# Fitting an antibody to an Xcc1710-like domain

How does a binder cover a surface where greasy side chains lie among acids and bases? Burying hydrocarbon is generally favorable, but burying a charge costs energy unless a partner replaces the displaced water. This site on an Xcc1710-like domain-containing protein from Burkholderiales poses that problem to an antibody Fv. Every structure and binding effect described here is computed, not measured.

Target sequence: MKFQLDEPQGGNSISRHDARGVWVNGQPHTASVLVPWKGEVVAWPPSRFEELQPAHFEAIKALNPELVVFGSGARLRFPSPALWRGLVEARIGFEVMDLAAACRTYNVLASEGRNVLAALLIEG

Starting Fv: VH: EVQLVESGGGLIQPGGSLRLSCSASEFKLRLSYMTWVRQAPGKGLEWVSIIRLAGYSQYADSVKGRFSISRDDSRNTLYLQMNSLRAEDTAVYYCAREPIGGDGDGSYGALDIWGQGTMVTVSS VL: QSALTQPPSASGSPGQSVTISCTGTRSDLRDLGFLSWYQQHPGKAPKLIISEYNKRPSGVPARFSGSKSGNRASLTVSGLQTEDEADYYCSSYEFELRVTVFGTGTKVTVL

Computed backbone of the complex, before any changes:
């Protein structure tokens, strides 16, 4: 018996988002989160865009994604390249969107079997 | 076979409009960055425009305000709408793929798949 | 917009090595992002031959190699063959602009 090697088996999906937060697999998250393709949702320390530090993005490498979709909150904001340069140097893709677009893009990429991680900044 | 095929080139008078198409085979455009690059006869390569995930786009200064990049995910087709054409827009136009994290043989900024090009001639 | 400058031409005899430079306007190419090289034969589309300064995509012969130092990248074609006669372009991903820029191009002639 041979399993399908490229089928997405992560199971995470972002079912809803609003001003209060995001719902991952039906569970609400009202603070910033990392949503890997596989495995459990991880709490992400920054609660404001101005608090972002290189260490927050370095922590993502341990989750081993091929692509990070960063949701910058209610509006599109581009973090300084210095913050995410380590991801690029590790050959991890990095894309910036507002929260709504990040949630939609994550779901499309994950459903296509991509090893995507959503890094969602929730300010509140 | 992963392929890009451009079409829609031709002869047009200055001030005219033309829409180029780029059809993709065996990969999904919405999962890649897509780029238009042009080359005037006997000249070098010139980056024209990029469309990223979530549809965000950027343009070279020489075409900003006149050209518009878009894509139709249901048809897996990239477009370049060219308005107010000038003689200096005469070139072969290529579409090209920049893979996103873990896809293809490329890295950031590397255009790993190119179409054959379509010729646009702007002449009275 | 920042130009990547290449010599306009280079030449060599079969079996020799040819090195093409690509120089950025910044003093340190580390801030230019990753650098790629493309080969273009007359009437054909460009083909990616080097990414990430020195990585060869599948199917690219081992005689093509790339390197960088400071604000300069180099493409070396060793064991030059007649089919290597082509135009060569470097390109770089500009981190702050998030776009790709192309070098000025080098025509390689095999004598």
């Amino acid at each position: 018996m041979k399993f399908q090697l490229d089928e997405p088996q992560g199971g995470n999906s972002i079912s809803r988002h609003d001003a209060r937060g995001v719902w991952v697999n039906g569970q609400p998250h009202t603070a910033s989160v990392l949503v890997p393709w596989k495995g459990e949702v991880v709490a992400w320390p920054p609660s404001r865009f101005e608090e972002l530090q290189p260490a927050h993005f370095e922590a993502i490498k341990a989750l081993n994604p091929e692509l990070v979709v960063f949701g910058s909150g209610a509006r599109l904001r581009f973090p300084s390249p210095a913050l995410w340069r380590g991801l690029v140097e590790a050959r991890i893709g990095f894309e910036v969107m507002d929260l709504a677009a990040a949630c939609r893009t994550y779901n499309v990429l994950a459903s296509e079997g991509r090893n995507v991680l959503a890094a969602l900044l929730i300010e509140g | 076979e992963v392929q890009l095929v451009e079409s829609g080139g031709g002869l047009i008078q200055p001030g005219g409009s033309l829409r180029l198409s780029c059809s993709a085979s065996e990969f999904k455009l919405r999962l890649s960055y897509m780029t238009w690059v042009r080359q005037a006869p006997g000249k070098g390569l010139e980056w024209v425009s990029i469309i990223r995930l979530a549809g965000y786009s950027q343009y070279a200064d020489s075409v900003k305000g006149r050209f518009s990049i878009s894509r139709d995910d249901s048809r897996n087709t990239l477009y370049l709408q060219m308005n107010s054409l000038r003689a200096e827009d005469t070139a072969v136009y290529y579409c090209a793929r920049e893979p996103i994290g873990g896809d293809g043989d490329g890295s950031y900024g590397a255009l790993d798949i190119w179409g054959q090009g379509t010729m646009v001639t702007v002449s009275s | 917009q920042s130009a990547l400058t290449q010599p306009p031409s280079a030449s060599g005899s079969p079996g020799q090595s040819v090195t093409i430079s690509c120089t950025g306007t910044r003093s340190d190419l580390r801030d230019l992002g990753f650098l790629s090289w493309y080969q273009q034969h007359p009437g054909k589309a460009p083909k990616l031959i080097i990414s990430e300064y020195n990585k060869r995509p599948s199917g690219v012969p081992a005689r093509f190699s790339g390197s960088k130092s400071g604000n300069r990248a180099s493409l070396t074609v060793s064991g030059l063959q007649t089919e290597d006669e082509a135009d060569y372009y470097c390109s770089s991903y500009e981190f702050e602009l998030r776009v790709t820029v192309f070098g000025t191009g080098t025509k390689v002639t095999v004598l």

Numbering is sequential along each chain. Binder residues carry the label VH or VL, and unlabelled residues belong to the target. Each mutant is made from, and compared with, the baseline: the best design so far.

## The strand around E95 and the helix around V88

How does VH R52K/L53N stack up against the baseline on binding?

Prediction: Far behind it. In the baseline, VH R52 forms a salt bridge with E95, while VH L53 rests against E95 and T105. The mutant cannot be placed reliably, so its contacts are unknown. Lysine keeps the charge but changes its geometry, and asparagine gives up hydrophobic surface; either could matter.

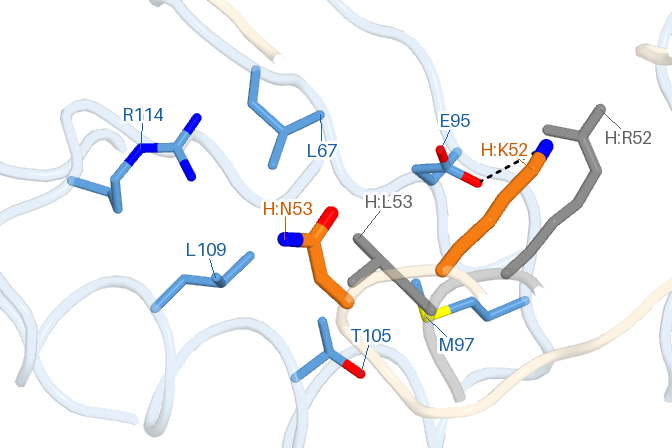
VH R52K/L53N near L67, E95, M97 and T105, with old side chains gray, new ones orange and target residues blue. Only one of the repeated predictions is pictured each time, with dashes for its possible hydrogen bonds; some don't hold up in repeat predictions, and the text doesn't count them.

Would VL F34M/F95Y compromise the hold on the target?

Prediction: Unlikely; the hold probably stays the same. VL M34 covers V88 as phenylalanine does. VL Y95 keeps P81 and V88 and trades R85 for W84. Comparable nonpolar coverage may explain the tie, and the baseline stands.

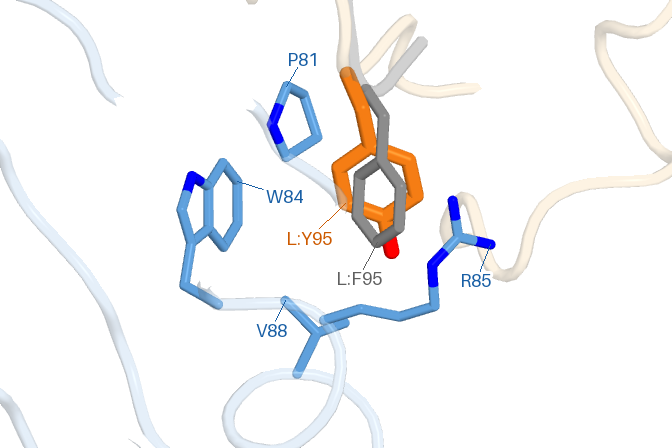
VL F95Y beside P81, W84, R85 and V88.

Does VH A54G make a better or a worse binder?

Prediction: Neither; it stays comparable. The methyl group of VH A54 lies against M97, which glycine only grazes. That small contact seems to contribute little. Alanine stays.

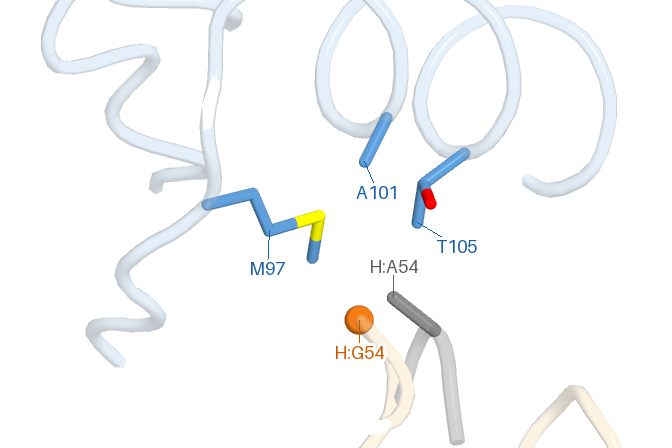
VH A54G with M97, A101 and T105.

## CDR-H3 and its partner loops

Would VH G102R tighten or loosen the grip?

Prediction: Tighten it. Glycine at this CDR-H3 position hardly reaches E66. Arginine hydrogen-bonds to N64 and the backbone of A90, and lies along R91. Its length and hydrogen-bond donors apparently recruit surface beyond glycine's reach. This mutant becomes the baseline.

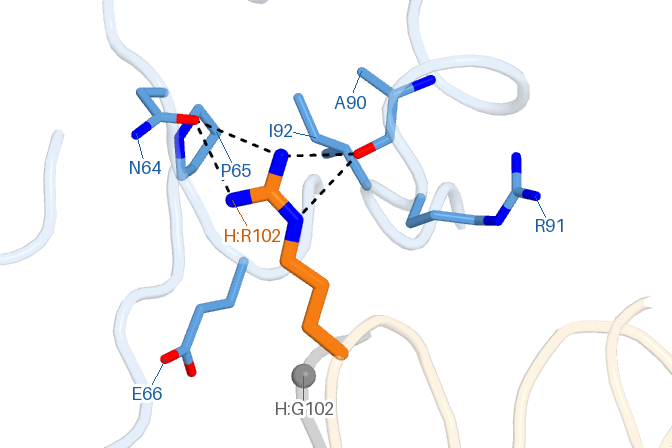
VH G102R among N64, E66, A90 and R91.

Is there any binding benefit from VH R52E/I100F?

Prediction: None; the pair is a liability. VH E52 loses arginine's contact with E95 and may be repelled by that acid. VH F100 keeps L67 and reaches E95, but loses isoleucine's backbone hydrogen bond to R114. VH R102 also lets go of A90 and R91. Either mutation could be responsible, and neither is kept.

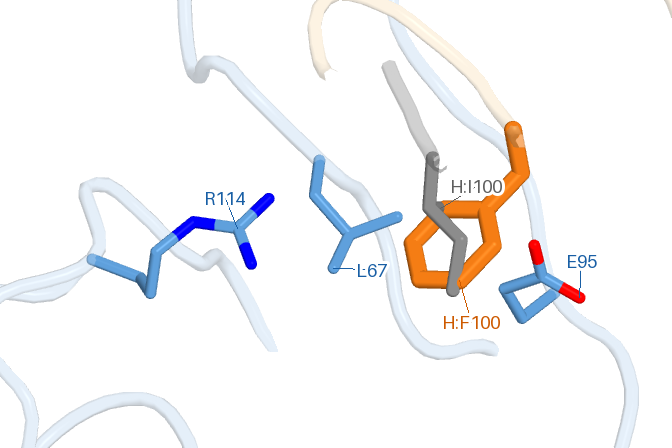
VH I100F with L67, E95 and R114.

Where does VH Y56A with VL F95L stand against the baseline on binding?

Prediction: Roughly level. Alanine in CDR-H2 gives up tyrosine's contacts with L76 and F78. Leucine in CDR-L3 retains W84, R85 and V88 but leaves P81. Both rings appear dispensable, unless opposing effects cancel. The baseline is unchanged.

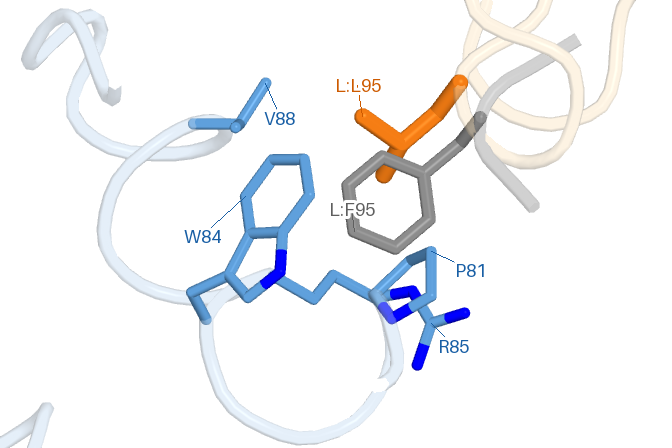
VL F95L beside P81, W84, R85 and V88.

Would VH I100T with VL F95L weaken the hold?

Prediction: Unlikely; the hold probably tightens. VH T100 preserves the L67 contact and the backbone hydrogen bond to R114, and adds another hydrogen bond to that arginine. VL L95 keeps P81 and W84 but leaves R85 and V88. Elsewhere, VH R102 gains E66, VH Y108 gains G93 and the VL R30 backbone bonds to R85, while VH L53 leaves E95.

Threonine, with both a methyl and a hydroxyl, plausibly suits a spot between leucine and arginine. The earlier tie involving VL F95L also points toward threonine, though neither mutation is tested alone. Both are carried forward.

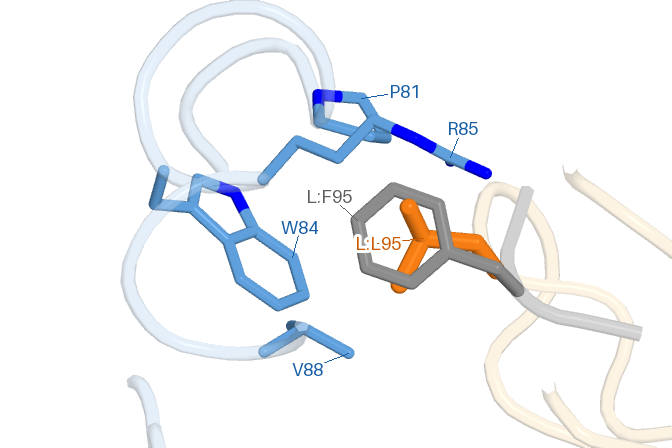
VL F95L, here paired with VH I100T, near P81, W84, R85 and V88.

## The light-chain loops and the target helices

Is the binder better or worse with VL G33Y/F34L?

Prediction: Better. VL G33 has no stable contact, whereas tyrosine covers V88 and E89. Next door in CDR-L1, leucine takes over phenylalanine's contact with V88. A salt bridge from VL D31 to R85 replaces the VL R30 backbone bond, and VH Y108 gains W84. Broader coverage of the helix may explain the gain, and both mutations enter the baseline.

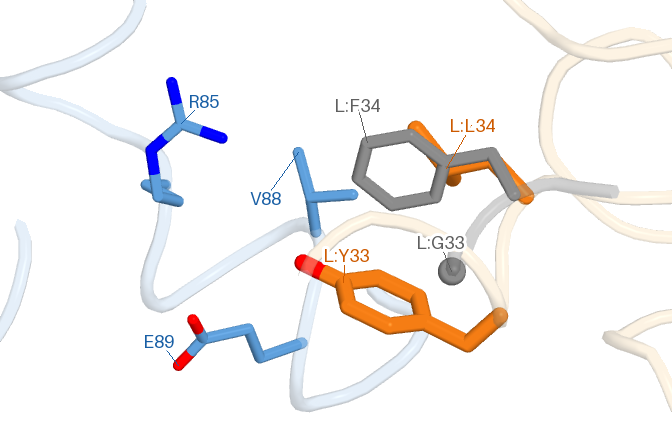
VL G33Y/F34L against R85, V88 and E89.

Does VL E96F tighten or loosen the grip?

Prediction: Probably neither. Glutamate and phenylalanine both lean on P81, suggesting that this CDR-L3 position cares little about chemistry. Several heavy-chain contacts shift without a net benefit. Glutamate stays.

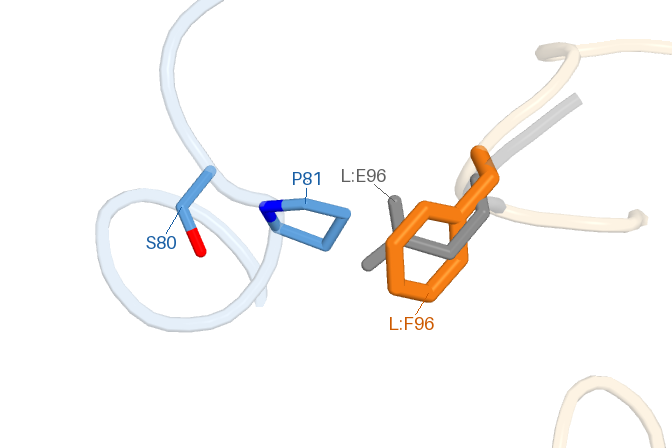
VL E96F next to S80 and P81.

Does binding gain anything from VH L31I with VL R98K?

Prediction: No, it suffers. In CDR-H1, VH I31 keeps E112 and adds L109 and a backbone hydrogen bond to R114. VL K98 leaves F78 for W84 and a hydrogen bond to the F94 backbone. VH R102 switches its bond from the R91 backbone to that of P65, and VH Y108 loses W84. These mixed changes do not clearly explain the setback. The pair is dropped.

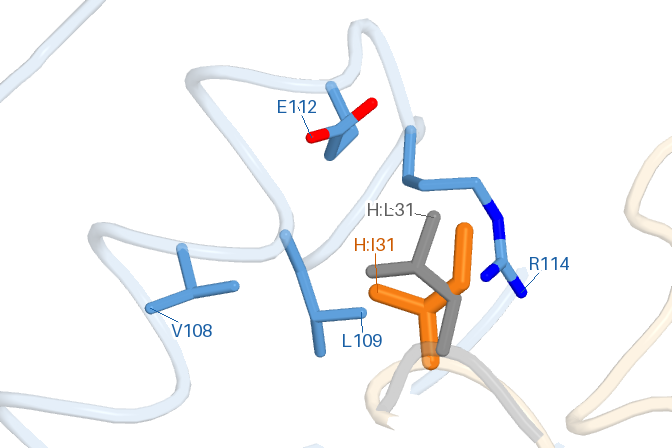
VH L31I with V108, L109, E112 and R114.

## The target strands and their flanks

How does VH A54Y with VL L34G compare with the baseline on binding?

Prediction: Far behind it. VH Y54 keeps M97 and adds A101, but VL G34 loses leucine's contact with V88. The salt bridge from VL D31 to R85 also disappears, although VL Y33 gains R85 and a hydrogen bond to E89. Glycine may leave a gap and slacken CDR-L1, or tyrosine may crowd a position where small residues fit. Neither is retained.

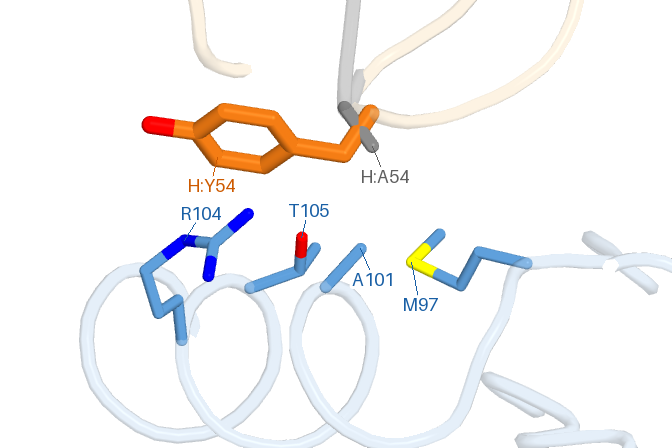
VH A54Y near M97, A101, R104 and T105.

Would VH R30S/Y108L compromise the hold?

Prediction: Yes, probably. VH S30 loses arginine's salt bridge to E112 and its contact with V108. VH Y108 touches W84, V88, I92 and G93 and hydrogen-bonds to the backbones of I92 and F94; leucine keeps only G93. Both mutations remove polar and nonpolar contacts, so either could account for the loss. The baseline stands.

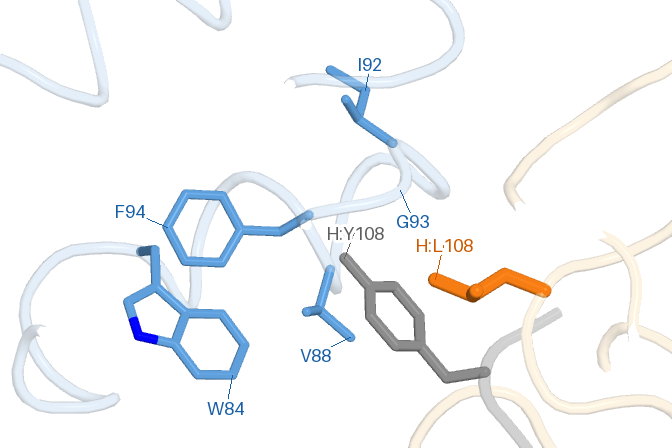
VH Y108L among W84, V88, I92, G93 and F94.

Does VH L53E/Y56F give a better or a worse binder?

Prediction: A much worse one. In the baseline, VH L53 meets T105 and VH Y56 meets L76. The mutant has no trustworthy modelled arrangement to compare. Burying an acid in leucine's place is a plausible cost, especially as the earlier mutant containing VH Y56A tolerates losing the whole ring, but the effects are not separated. Both mutations are discarded.

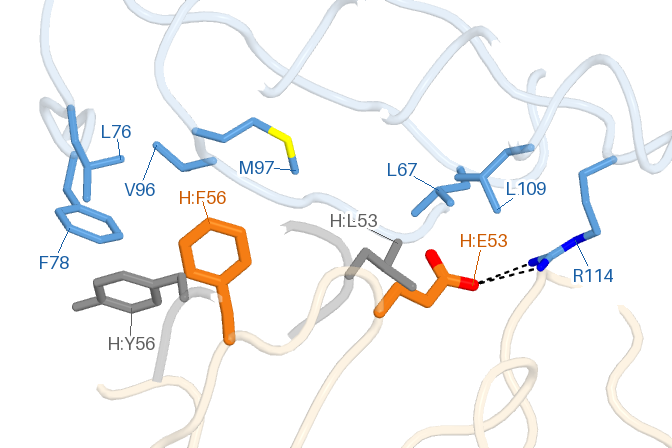
VH L53E/Y56F with L67, L76, F78, M97 and L109.

Would VH Y33N with VL N54E tighten or loosen the grip?

Prediction: Tighten it. In CDR-H1, VH N33 keeps a hydrogen bond to E95 without pressing a ring against it. VL position 54, in CDR-L2, has no lasting target contact before or after. Elsewhere, VL Y53 gains R91 and VL R98 gains W84, while VH R52 loses its packing against E95 and VH Y108 leaves W84. Less crowding at E95, or distant attraction between VL E54 and R91, might help, but the contacts do not settle the cause. Both mutations are kept.

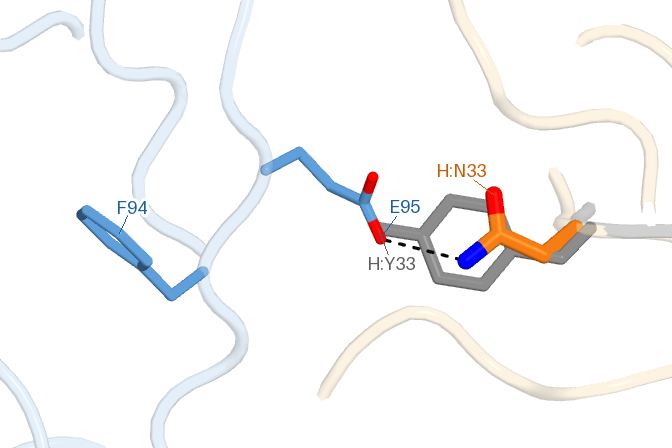
VH Y33N beside F94 and E95.

## The interface as a whole

The best design combines VH Y33N/I100T/G102R with VL G33Y/F34L/N54E/F95L and is predicted to bind far better than the starting Fv.

Final Fv: VH: EVQLVESGGGLIQPGGSLRLSCSASEFKLRLSNMTWVRQAPGKGLEWVSIIRLAGYSQYADSVKGRFSISRDDSRNTLYLQMNSLRAEDTAVYYCAREPTGRDGDGSYGALDIWGQGTMVTVSS VL: QSALTQPPSASGSPGQSVTISCTGTRSDLRDLYLLSWYQQHPGKAPKLIISEYEKRPSGVPARFSGSKSGNRASLTVSGLQTEDEADYYCSSYELELRVTVFGTGTKVTVL

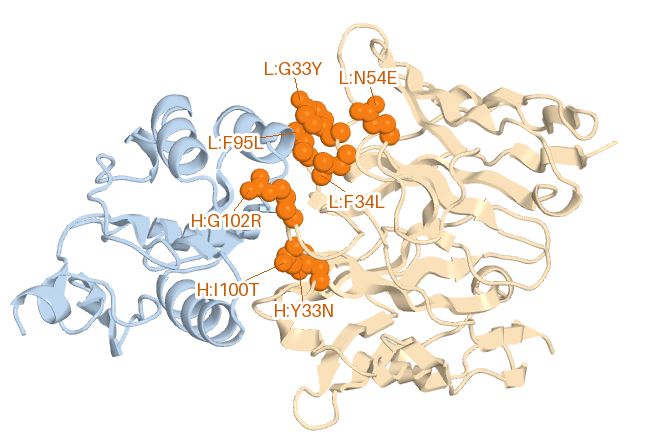
The final complex, with the target pale blue, the binder pale orange and side chains that differ from the start as orange spheres.

The predictions favor polar partners for the target's polar groups. The clearest case is arginine at VH 102, reaching N64 and the A90 backbone, the only gain traced to a single mutation. Paired mutants support asparagine at VH 33 and arginine at VH 52 for E95, and threonine at VH 100 between L67 and R114.

Along the stretch from P81 to G93, they favor nonpolar cover: tyrosine at VL 33 and VH 108, with hydrophobic side chains at VL 34 and VL 95, where leucine suffices. They also favor keeping leucine at VH 53 and VH 31, a small residue at VH 54, and arginine at VH 30 and VL 98.

The changes to avoid, each inferred from paired mutations, are acids at VH 52 or VH 53, bulk at VH 54, glycine at VL 34 and loss of the ring at VH 108. Even conservative exchanges such as arginine to lysine should not be assumed harmless.